# Side-chain changes in a nanobody designed against a phosphotyrosine protein phosphatase I domain-containing protein

Target, from a Candidatus Uhrbacteria bacterium: MGMKILTMCAFGKNRSRYLAEYLEKKGYDTDFAGVCQDHDEVQEKIDVADVIIAVHPDIKEQLQLWYDVKQKMIIGLNVEDRPEVVLPEGKTLDGEAWGDFQEKEVYPKLIKDIEERLK

Starting nanobody (binder): QVQLVESGGGLVQPGGSLRLSCVDSRSLISDAVVNWYRQAPGKERELVAALSINGGTAYADSVKGRFTISRDNAKNTVYLQMRDLKPEDTAVYYCNLWVEGLSDYYPWGQGTQVTVSS

Backbone model:
Amino acid sequence: MGMKILTMCAFGKNRSRYLAEYLEKKGYDTDFAGVCQDHDEVQEKIDVADVIIAVHPDIKEQLQLWYDVKQKMIIGLNVEDRPEVVLPEGKTLDGEAWGDFQEKEVYPKLIKDIEERLK
Amino acid sequence: QVQLVESGGGLVQPGGSLRLSCVDSRSLISDAVVNWYRQAPGKERELVAALSINGGTAYADSVKGRFTISRDNAKNTVYLQMRDLKPEDTAVYYCNLWVEGLSDYYPWGQGTQVTVSS
């Protein structure tokens, strides 16, 4: 009887997808979504999940606003992906630099945070 | 540099109405999830209304049925129509955008004060 984990970020393209793929490689039954994606599709994923991992407090707040989460366990991480919040000078990034920022700064923090929770 | 400017606040009696506006200088409103937050003295900022890219809306329980979020893409403006205002709605109100594929940070503006008092 396996626990179904749903990871969630804003748009379902970066943080939640990366985390779900990482956890799947570790043997968990996972899916991912963005709070801003199609409501009925996201609600359906929530309904079948046992645990929801929200990657940031803002995501957790939106999740609870838009969706019926009933009494599901929600684990909140605190992983920011906005370069202007994370980097000095508050600069924005685009294109390839955006991708490099995700790979170098955001995804390692996701892994670090979830590994602490799995201990 | 992107800036959101909130306006339309003021002093109103209980049961009154106000319409807040949020203007976006970069015309990104049509491609964004739009959020309205409020912060009362001594409290944390809270999300009260959101408008999806596809036109769906969601509201905090404390404001459902009384607040309506909308946007006018031609004017690059988002509105929060507030009706049947109560003293507990007293707060500074802020708008905020979430835009896919952009790393643009929208700094919190100064907000617009709503005061509901006899």

The site comprised a helical face of the target bearing Glu61, Gln62, Leu65 and Trp66, loops carrying Phe11, Lys13 and Cys36, and a patch around Pro83, Leu93 and Trp98. The binder's framework and CDR2 covered the helical face, while CDR3 reached the loops and the patch. Both chains are numbered sequentially, without an antibody numbering scheme.

All structures were predicted, and every outcome was computed from them rather than measured. Each variant was made from, and compared with, the best design up to that point, called the template.

## Ile53 to Arg and Gly56 to Tyr

In the binder's CDR2, Ile53 had no persistent contact with the target, and Gly56 only grazed target Trp66. Changing both was predicted to be beneficial, and the variant became the template. Arg53 reached target Phe11, and Tyr56 lay against target His39 and Trp66. The longer side chains probably covered previously unused surface, although their contributions could not be separated.

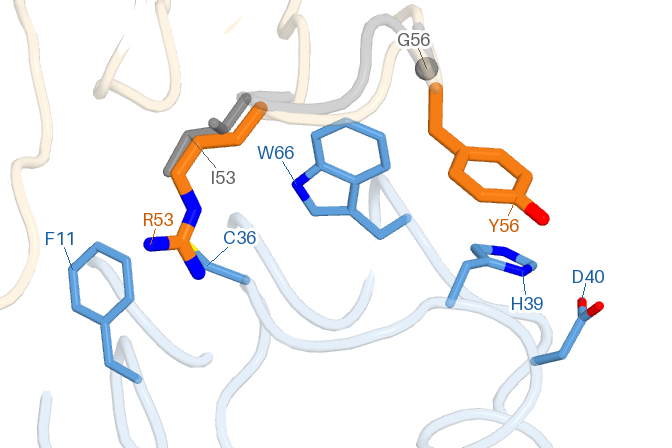
Ile53 to Arg and Gly56 to Tyr with target Phe11, Cys36, His39, Asp40 and Trp66; close-ups show old side chains in gray, new ones in orange and target residues in blue. The close-ups each come from a single predicted structure, whose polar contacts are dashed; the text counts only contacts that most of the models share.

## Ala58 to Leu

Binder Ala58, in CDR2, rested against target Leu65 and Trp66. Leucine here was strongly disfavored by the calculation and was discarded. The nanobody could no longer be placed reliably on the target. Although leucine is chemically suited to a hydrophobic surface, the space probably accommodated little more than a methyl group.

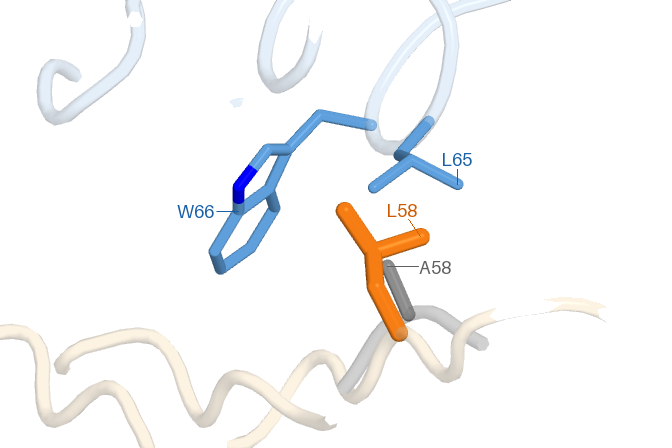
Ala58 to Leu beside target Leu65 and Trp66.

## Glu100 to His and Leu102 to Asp

In the binder's CDR3, Glu100 touched target Phe11 and formed a salt bridge with target Lys13, whereas Leu102 had no lasting partner. The double change gave a predicted gain and was carried forward.

His100 lay against both Phe11 and Lys13 without the salt bridge, and Asp102 brushed target Gly95 and Trp98. Elsewhere, binder Tyr37 gained a hydrogen bond to target Gln62, binder Trp98 reached target Val35, and binder Tyr106 met target Phe11, while binder Tyr56 left target Trp66. Either an imidazole beside the phenyl ring or the replacement of an idle hydrophobic side chain could have helped the nanobody settle.

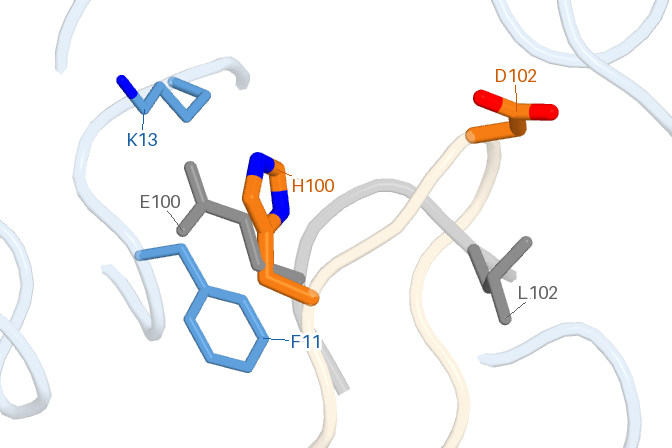
Glu100 to His and Leu102 to Asp with target Phe11 and Lys13.

## Ser52 to Ala and Tyr56 to Asp

Binder Ser52, in CDR2, contacted target Trp66. Binder Tyr56 now lay against target His39 and hydrogen-bonded to target Asp40. Together, the changes were predicted to be harmful, so the template was retained. Ala52 and Asp56 both touched Trp66, but the His39 and Asp40 contacts were gone, as was the bond from binder Tyr37 to target Gln62. A carboxylate near Asp40 may have been repelled, though loss of the serine hydroxyl could also have mattered.

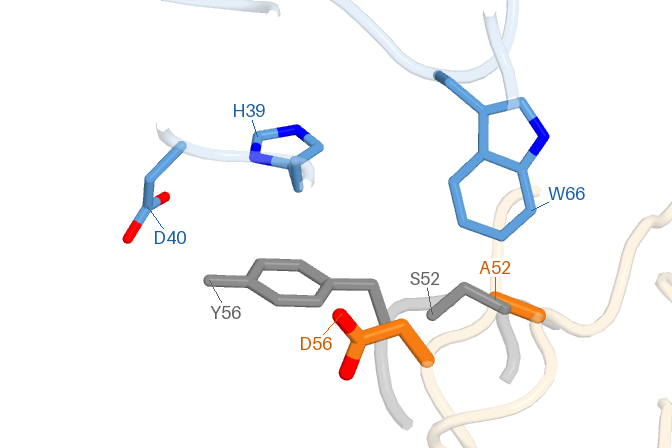
Ser52 to Ala and Tyr56 to Asp near target His39, Asp40 and Trp66.

## Tyr56 to Gln

Binder Tyr56, the partner of target His39 and Asp40, was next changed alone. Glutamine was predicted to be neutral, and tyrosine was kept. Gln56 exchanged both contacts for one with target Trp66. The tyrosine's interactions therefore appeared replaceable, and their loss alone was unlikely to explain the preceding result.

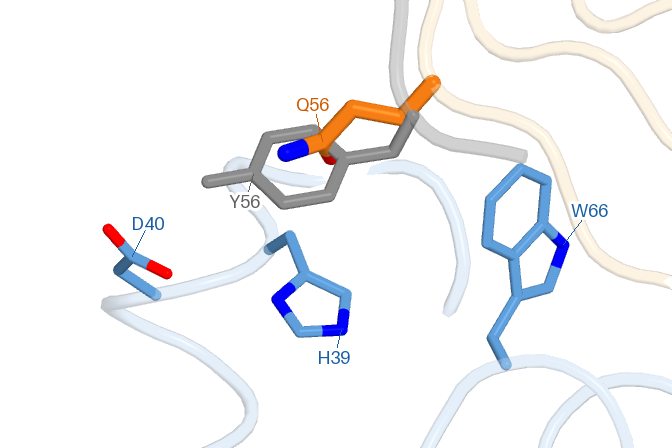
Tyr56 to Gln with target His39, Asp40 and Trp66.

## Asp104 to Trp

Binder Asp104, in CDR3, lay against target Phe11. Tryptophan was predicted to destabilize the complex and was not adopted. Trp104 found no consistent partner, binder Ser103 lost target Trp98, and binder Tyr106 lost target Phe11 and Arg82. The bulky indole apparently disturbed the neighboring loop instead of stacking with the phenylalanine.

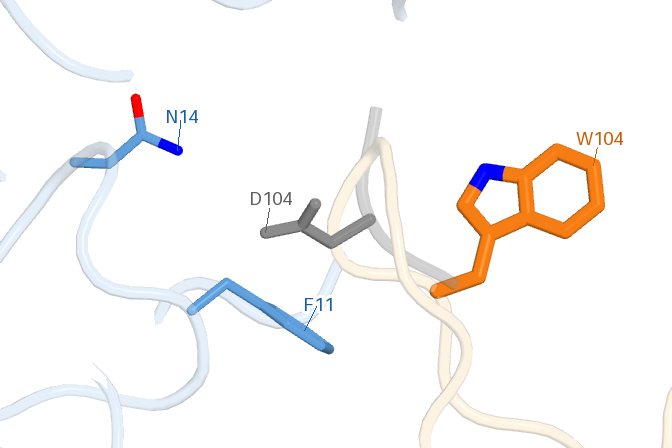
Asp104 to Trp near target Phe11 and Asn14.

## Val99 to Phe

Binder Val99, also in CDR3, made only glancing contact with target Phe11. Phenylalanine was predicted to be harmless but offered no advantage, leaving the template unchanged. Its contact with Phe11 was equally marginal, suggesting that this side chain was poorly placed to join the interface.

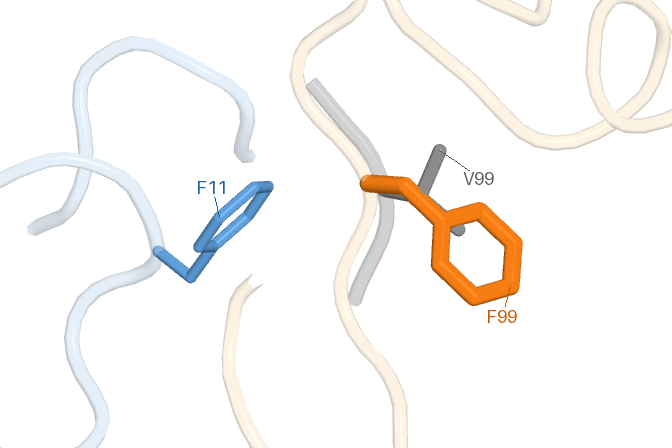
Val99 to Phe near target Phe11.

## Ser103 to Pro

Binder Ser103, in CDR3, hydrogen-bonded to the backbone of target Leu93 and touched target Trp98. Proline was favored by the calculation and entered the template. The Leu93 bond disappeared, but Pro103 nestled against target Pro83, Asp94 and Trp98, and binder Asp102 gained a hydrogen bond to the backbone of target Gly95. The compact ring probably fitted this partly hydrophobic patch while holding the loop in a suitable conformation.

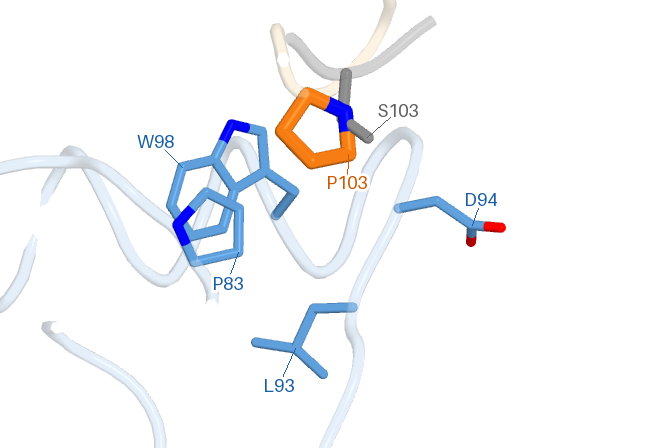
Ser103 to Pro with target Pro83, Leu93, Asp94 and Trp98.

## Ser52 to Tyr and Tyr59 to Leu

Within the binder's CDR2, Ser52 sat against target Trp66 and Tyr59 skimmed target Leu65. This pair produced a large predicted loss and was dropped. Tyr52 touched target Cys36 and Trp66 and hydrogen-bonded to target Tyr67 and the Val35 backbone, while Leu59 remained peripheral. However, the bonds from binder Tyr37 to target Gln62 and from binder Tyr56 to target Asp40 were lost. The new ring may have made its contacts by displacing the surrounding interface, although an effect of Leu59 could not be excluded.

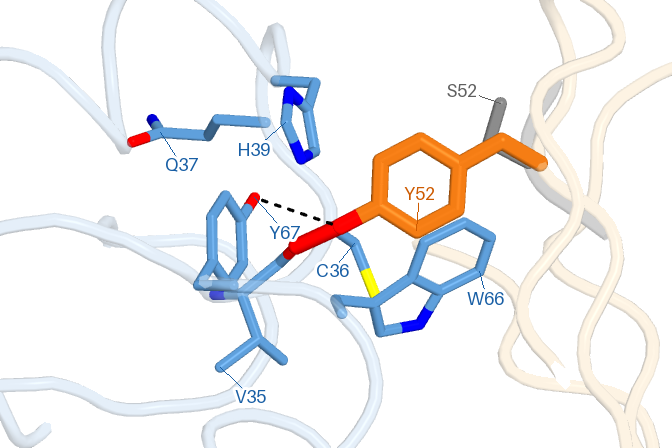
Ser52 to Tyr among target Val35, Cys36, Gln37, His39, Trp66 and Tyr67.

## Leu51 to Ser and Pro103 to Leu

Binder Leu51, in CDR2, had only a faint contact with target Trp66, while binder Pro103 engaged target Pro83, Asp94 and Trp98. The variant was predicted to be deleterious and was set aside. Ser51 stayed at the margin. Leu103 retained Pro83 and Trp98 but lost Asp94, and binder Asp102 lost its bond to target Gly95. CDR3 may have loosened without proline, and a polar residue at position 51 may also have weakened the nanobody's internal packing.

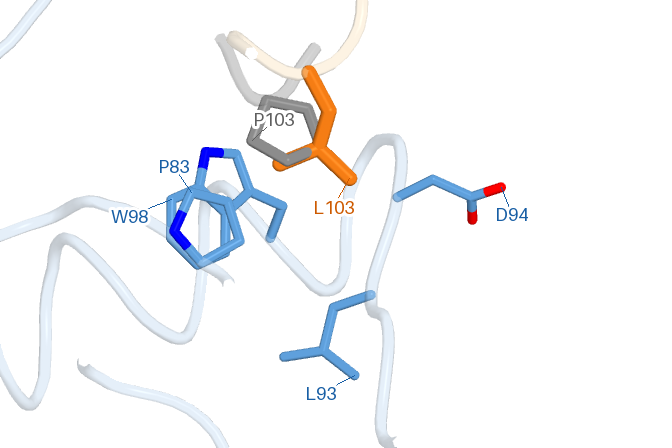
Pro103 to Leu near target Pro83, Leu93, Asp94 and Trp98.

## Tyr59 to Arg and Pro103 to Leu

The same replacement of binder Pro103 was combined with a change at binder Tyr59, on the fringe of target Leu65. The calculation disfavored this variant, and the template stood. Arg59 remained marginal, Leu103 again lacked target Asp94, and the bond from binder Asp102 to target Gly95 again broke. The repeated pattern implicated the loss of proline, although Leu103 was never tested alone.

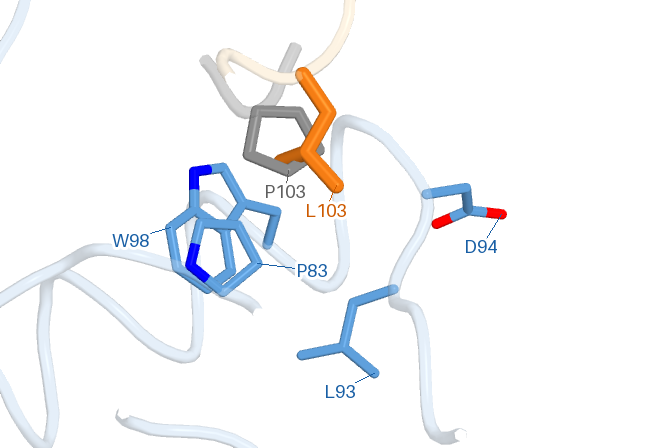
Pro103 to Leu with target Pro83, Leu93, Asp94 and Trp98.

## Ala50 to Tyr

Binder Ala50, at the start of CDR2, abutted target Trp66. Tyrosine was predicted to destabilize the complex severely and was rejected. No dependable binding arrangement emerged, probably because the ring could not fit where the nanobody closely approached the target helix.

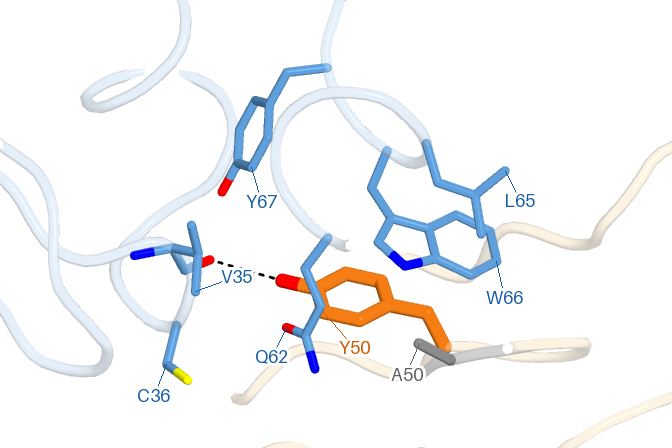
Ala50 to Tyr among target Val35, Cys36, Gln62, Leu65, Trp66 and Tyr67.

## Arg53 to Leu and Ala58 to Trp

In this template, binder Arg53 hydrogen-bonded to the backbone of target Cys36, and binder Ala58 contacted target Leu65 and Trp66. The changes were predicted to be very harmful and were not kept. Leu53 touched Cys36 without a hydrogen bond, Trp58 retained alanine's partners, and binder Tyr56 reached Trp66. In the binder framework, Tyr37 and Leu47 both lost target Gln62, and Leu47 lost its backbone hydrogen bond to target Glu61. Given the result with Leu58, the indole plausibly pried the framework from the helix, though losing arginine may have contributed.

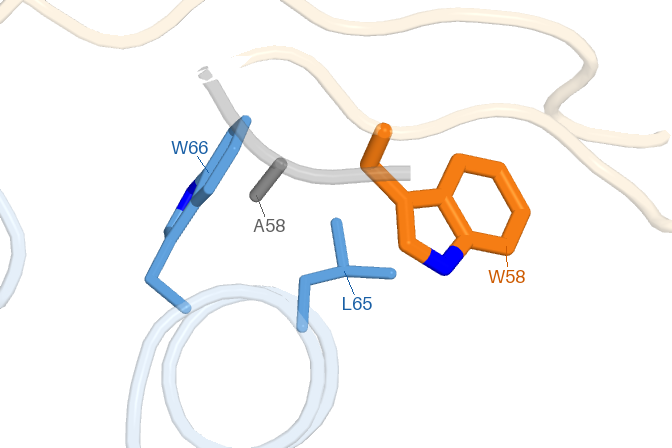
Ala58 to Trp beside target Leu65 and Trp66.

## Asp102 to Asn

Binder Asp102 hydrogen-bonded to the backbone of target Gly95. The amide was predicted to be neutral, so aspartate remained. Asn102 lay against Gly95 and bonded to it backbone to backbone. A negative charge thus seemed unnecessary here.

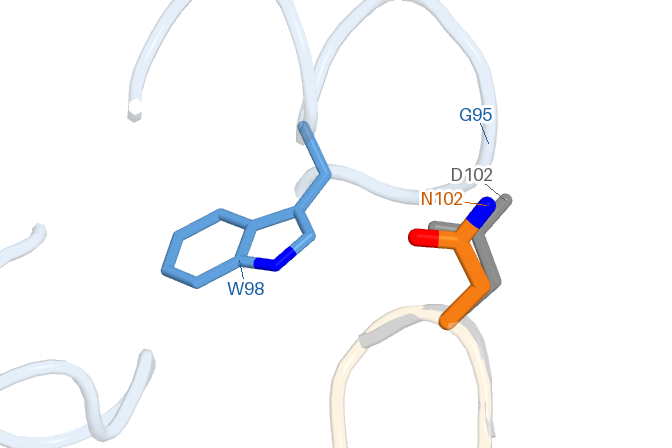
Asp102 to Asn with target Gly95 and Trp98.

## Ala50 to Met and Gly101 to Ile

Binder Ala50 touched target Trp66, and the backbone of binder Gly101, in CDR3, hydrogen-bonded to target Lys13. A large loss was predicted, and neither change was retained. Met50 spread across target Gln62, Leu65 and Trp66, and binder Asp102 reached target Asp94, but Ile101 disengaged and binder Tyr37 lost its bond to Gln62. Methionine may have crowded the helix, isoleucine may have resisted a backbone conformation accessible to glycine, or both.

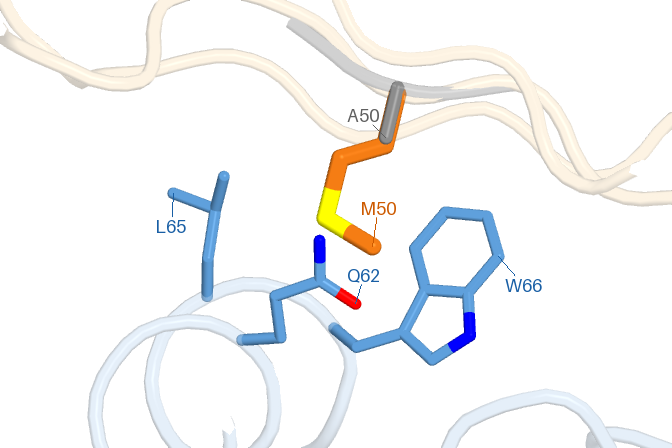
Ala50 to Met against target Gln62, Leu65 and Trp66.

## Ser52 to Asn and Asp102 to Gly

Binder Ser52 contacted target Trp66, while binder Asp102 bonded to target Gly95. Changing both was predicted to be strongly deleterious, and the template was preserved. Asn52 still touched Trp66, but Gly102 had no stable contact. A second consecutive glycine may have made CDR3 too flexible, though the contacts did not establish which change was responsible.

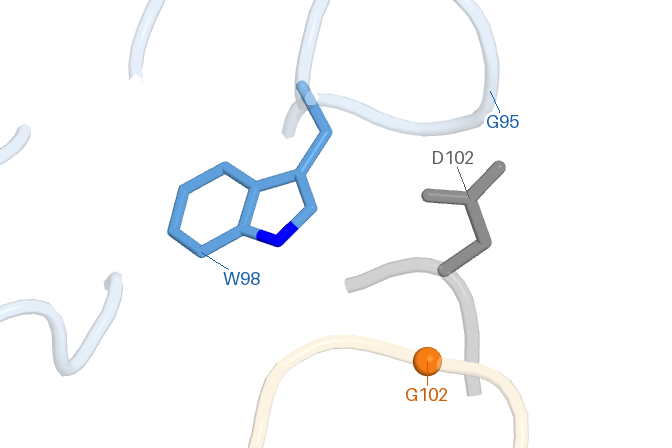
Asp102 to Gly near target Gly95 and Trp98.

## The resulting design

The best design carried Arg53, Tyr56, His100, Asp102 and Pro103. Its interface was modelled with confidence, and it represented a large predicted gain over the starting nanobody.

Final sequence: QVQLVESGGGLVQPGGSLRLSCVDSRSLISDAVVNWYRQAPGKERELVAALSRNGYTAYADSVKGRFTISRDNAKNTVYLQMRDLKPEDTAVYYCNLWVHGDPDYYPWGQGTQVTVSS

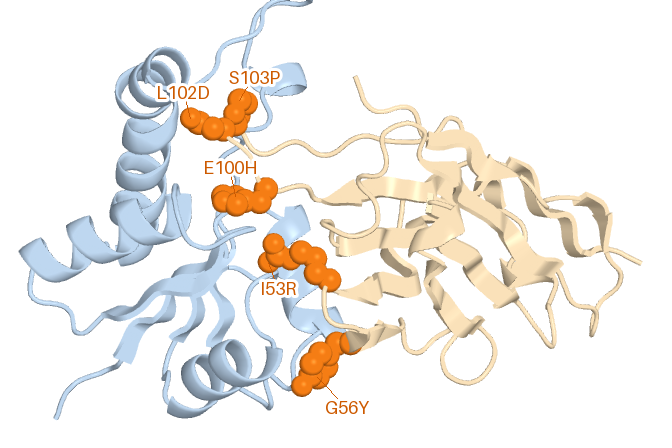
The whole final complex, with the target in pale blue, the binder in pale orange and side chains differing from the start as orange spheres.

## What the predictions favor against this target

The predictions favored a close approach to the target's helical face. Binder Asn35 and Tyr37 hydrogen-bonded to target Gln62, binder Leu47 engaged target Glu61, Gln62 and Leu65, and small side chains (binder Ala50, Ser52 and Ala58) accommodated target Trp66. Every variant enlarging one of those three carried a large predicted loss, although only positions 50 and 58 were tested alone. Longer polar side chains suited the edge, with binder Arg53 bonding to target Cys36 and either tyrosine or glutamine acceptable at position 56.

In CDR3, binder Trp98, which was never varied, spanned target Ala10, Val35, Cys36, Asp58, Ile59 and Gln62. Binder His100, Gly101, Asp104 and Tyr106 surrounded target Phe11 and Lys13, with Asp104 forming a salt bridge to the lysine. The calculation favored proline at binder position 103, against target Pro83, Asp94 and Trp98, preceded by aspartate or asparagine bonded to target Gly95.

The main features to avoid, by prediction, were bulk facing target Leu65 and Trp66 and tryptophan at binder position 104. Binder Asp56, Ile101, Gly102 and Leu103 were also suspect, although each was tested only alongside another change.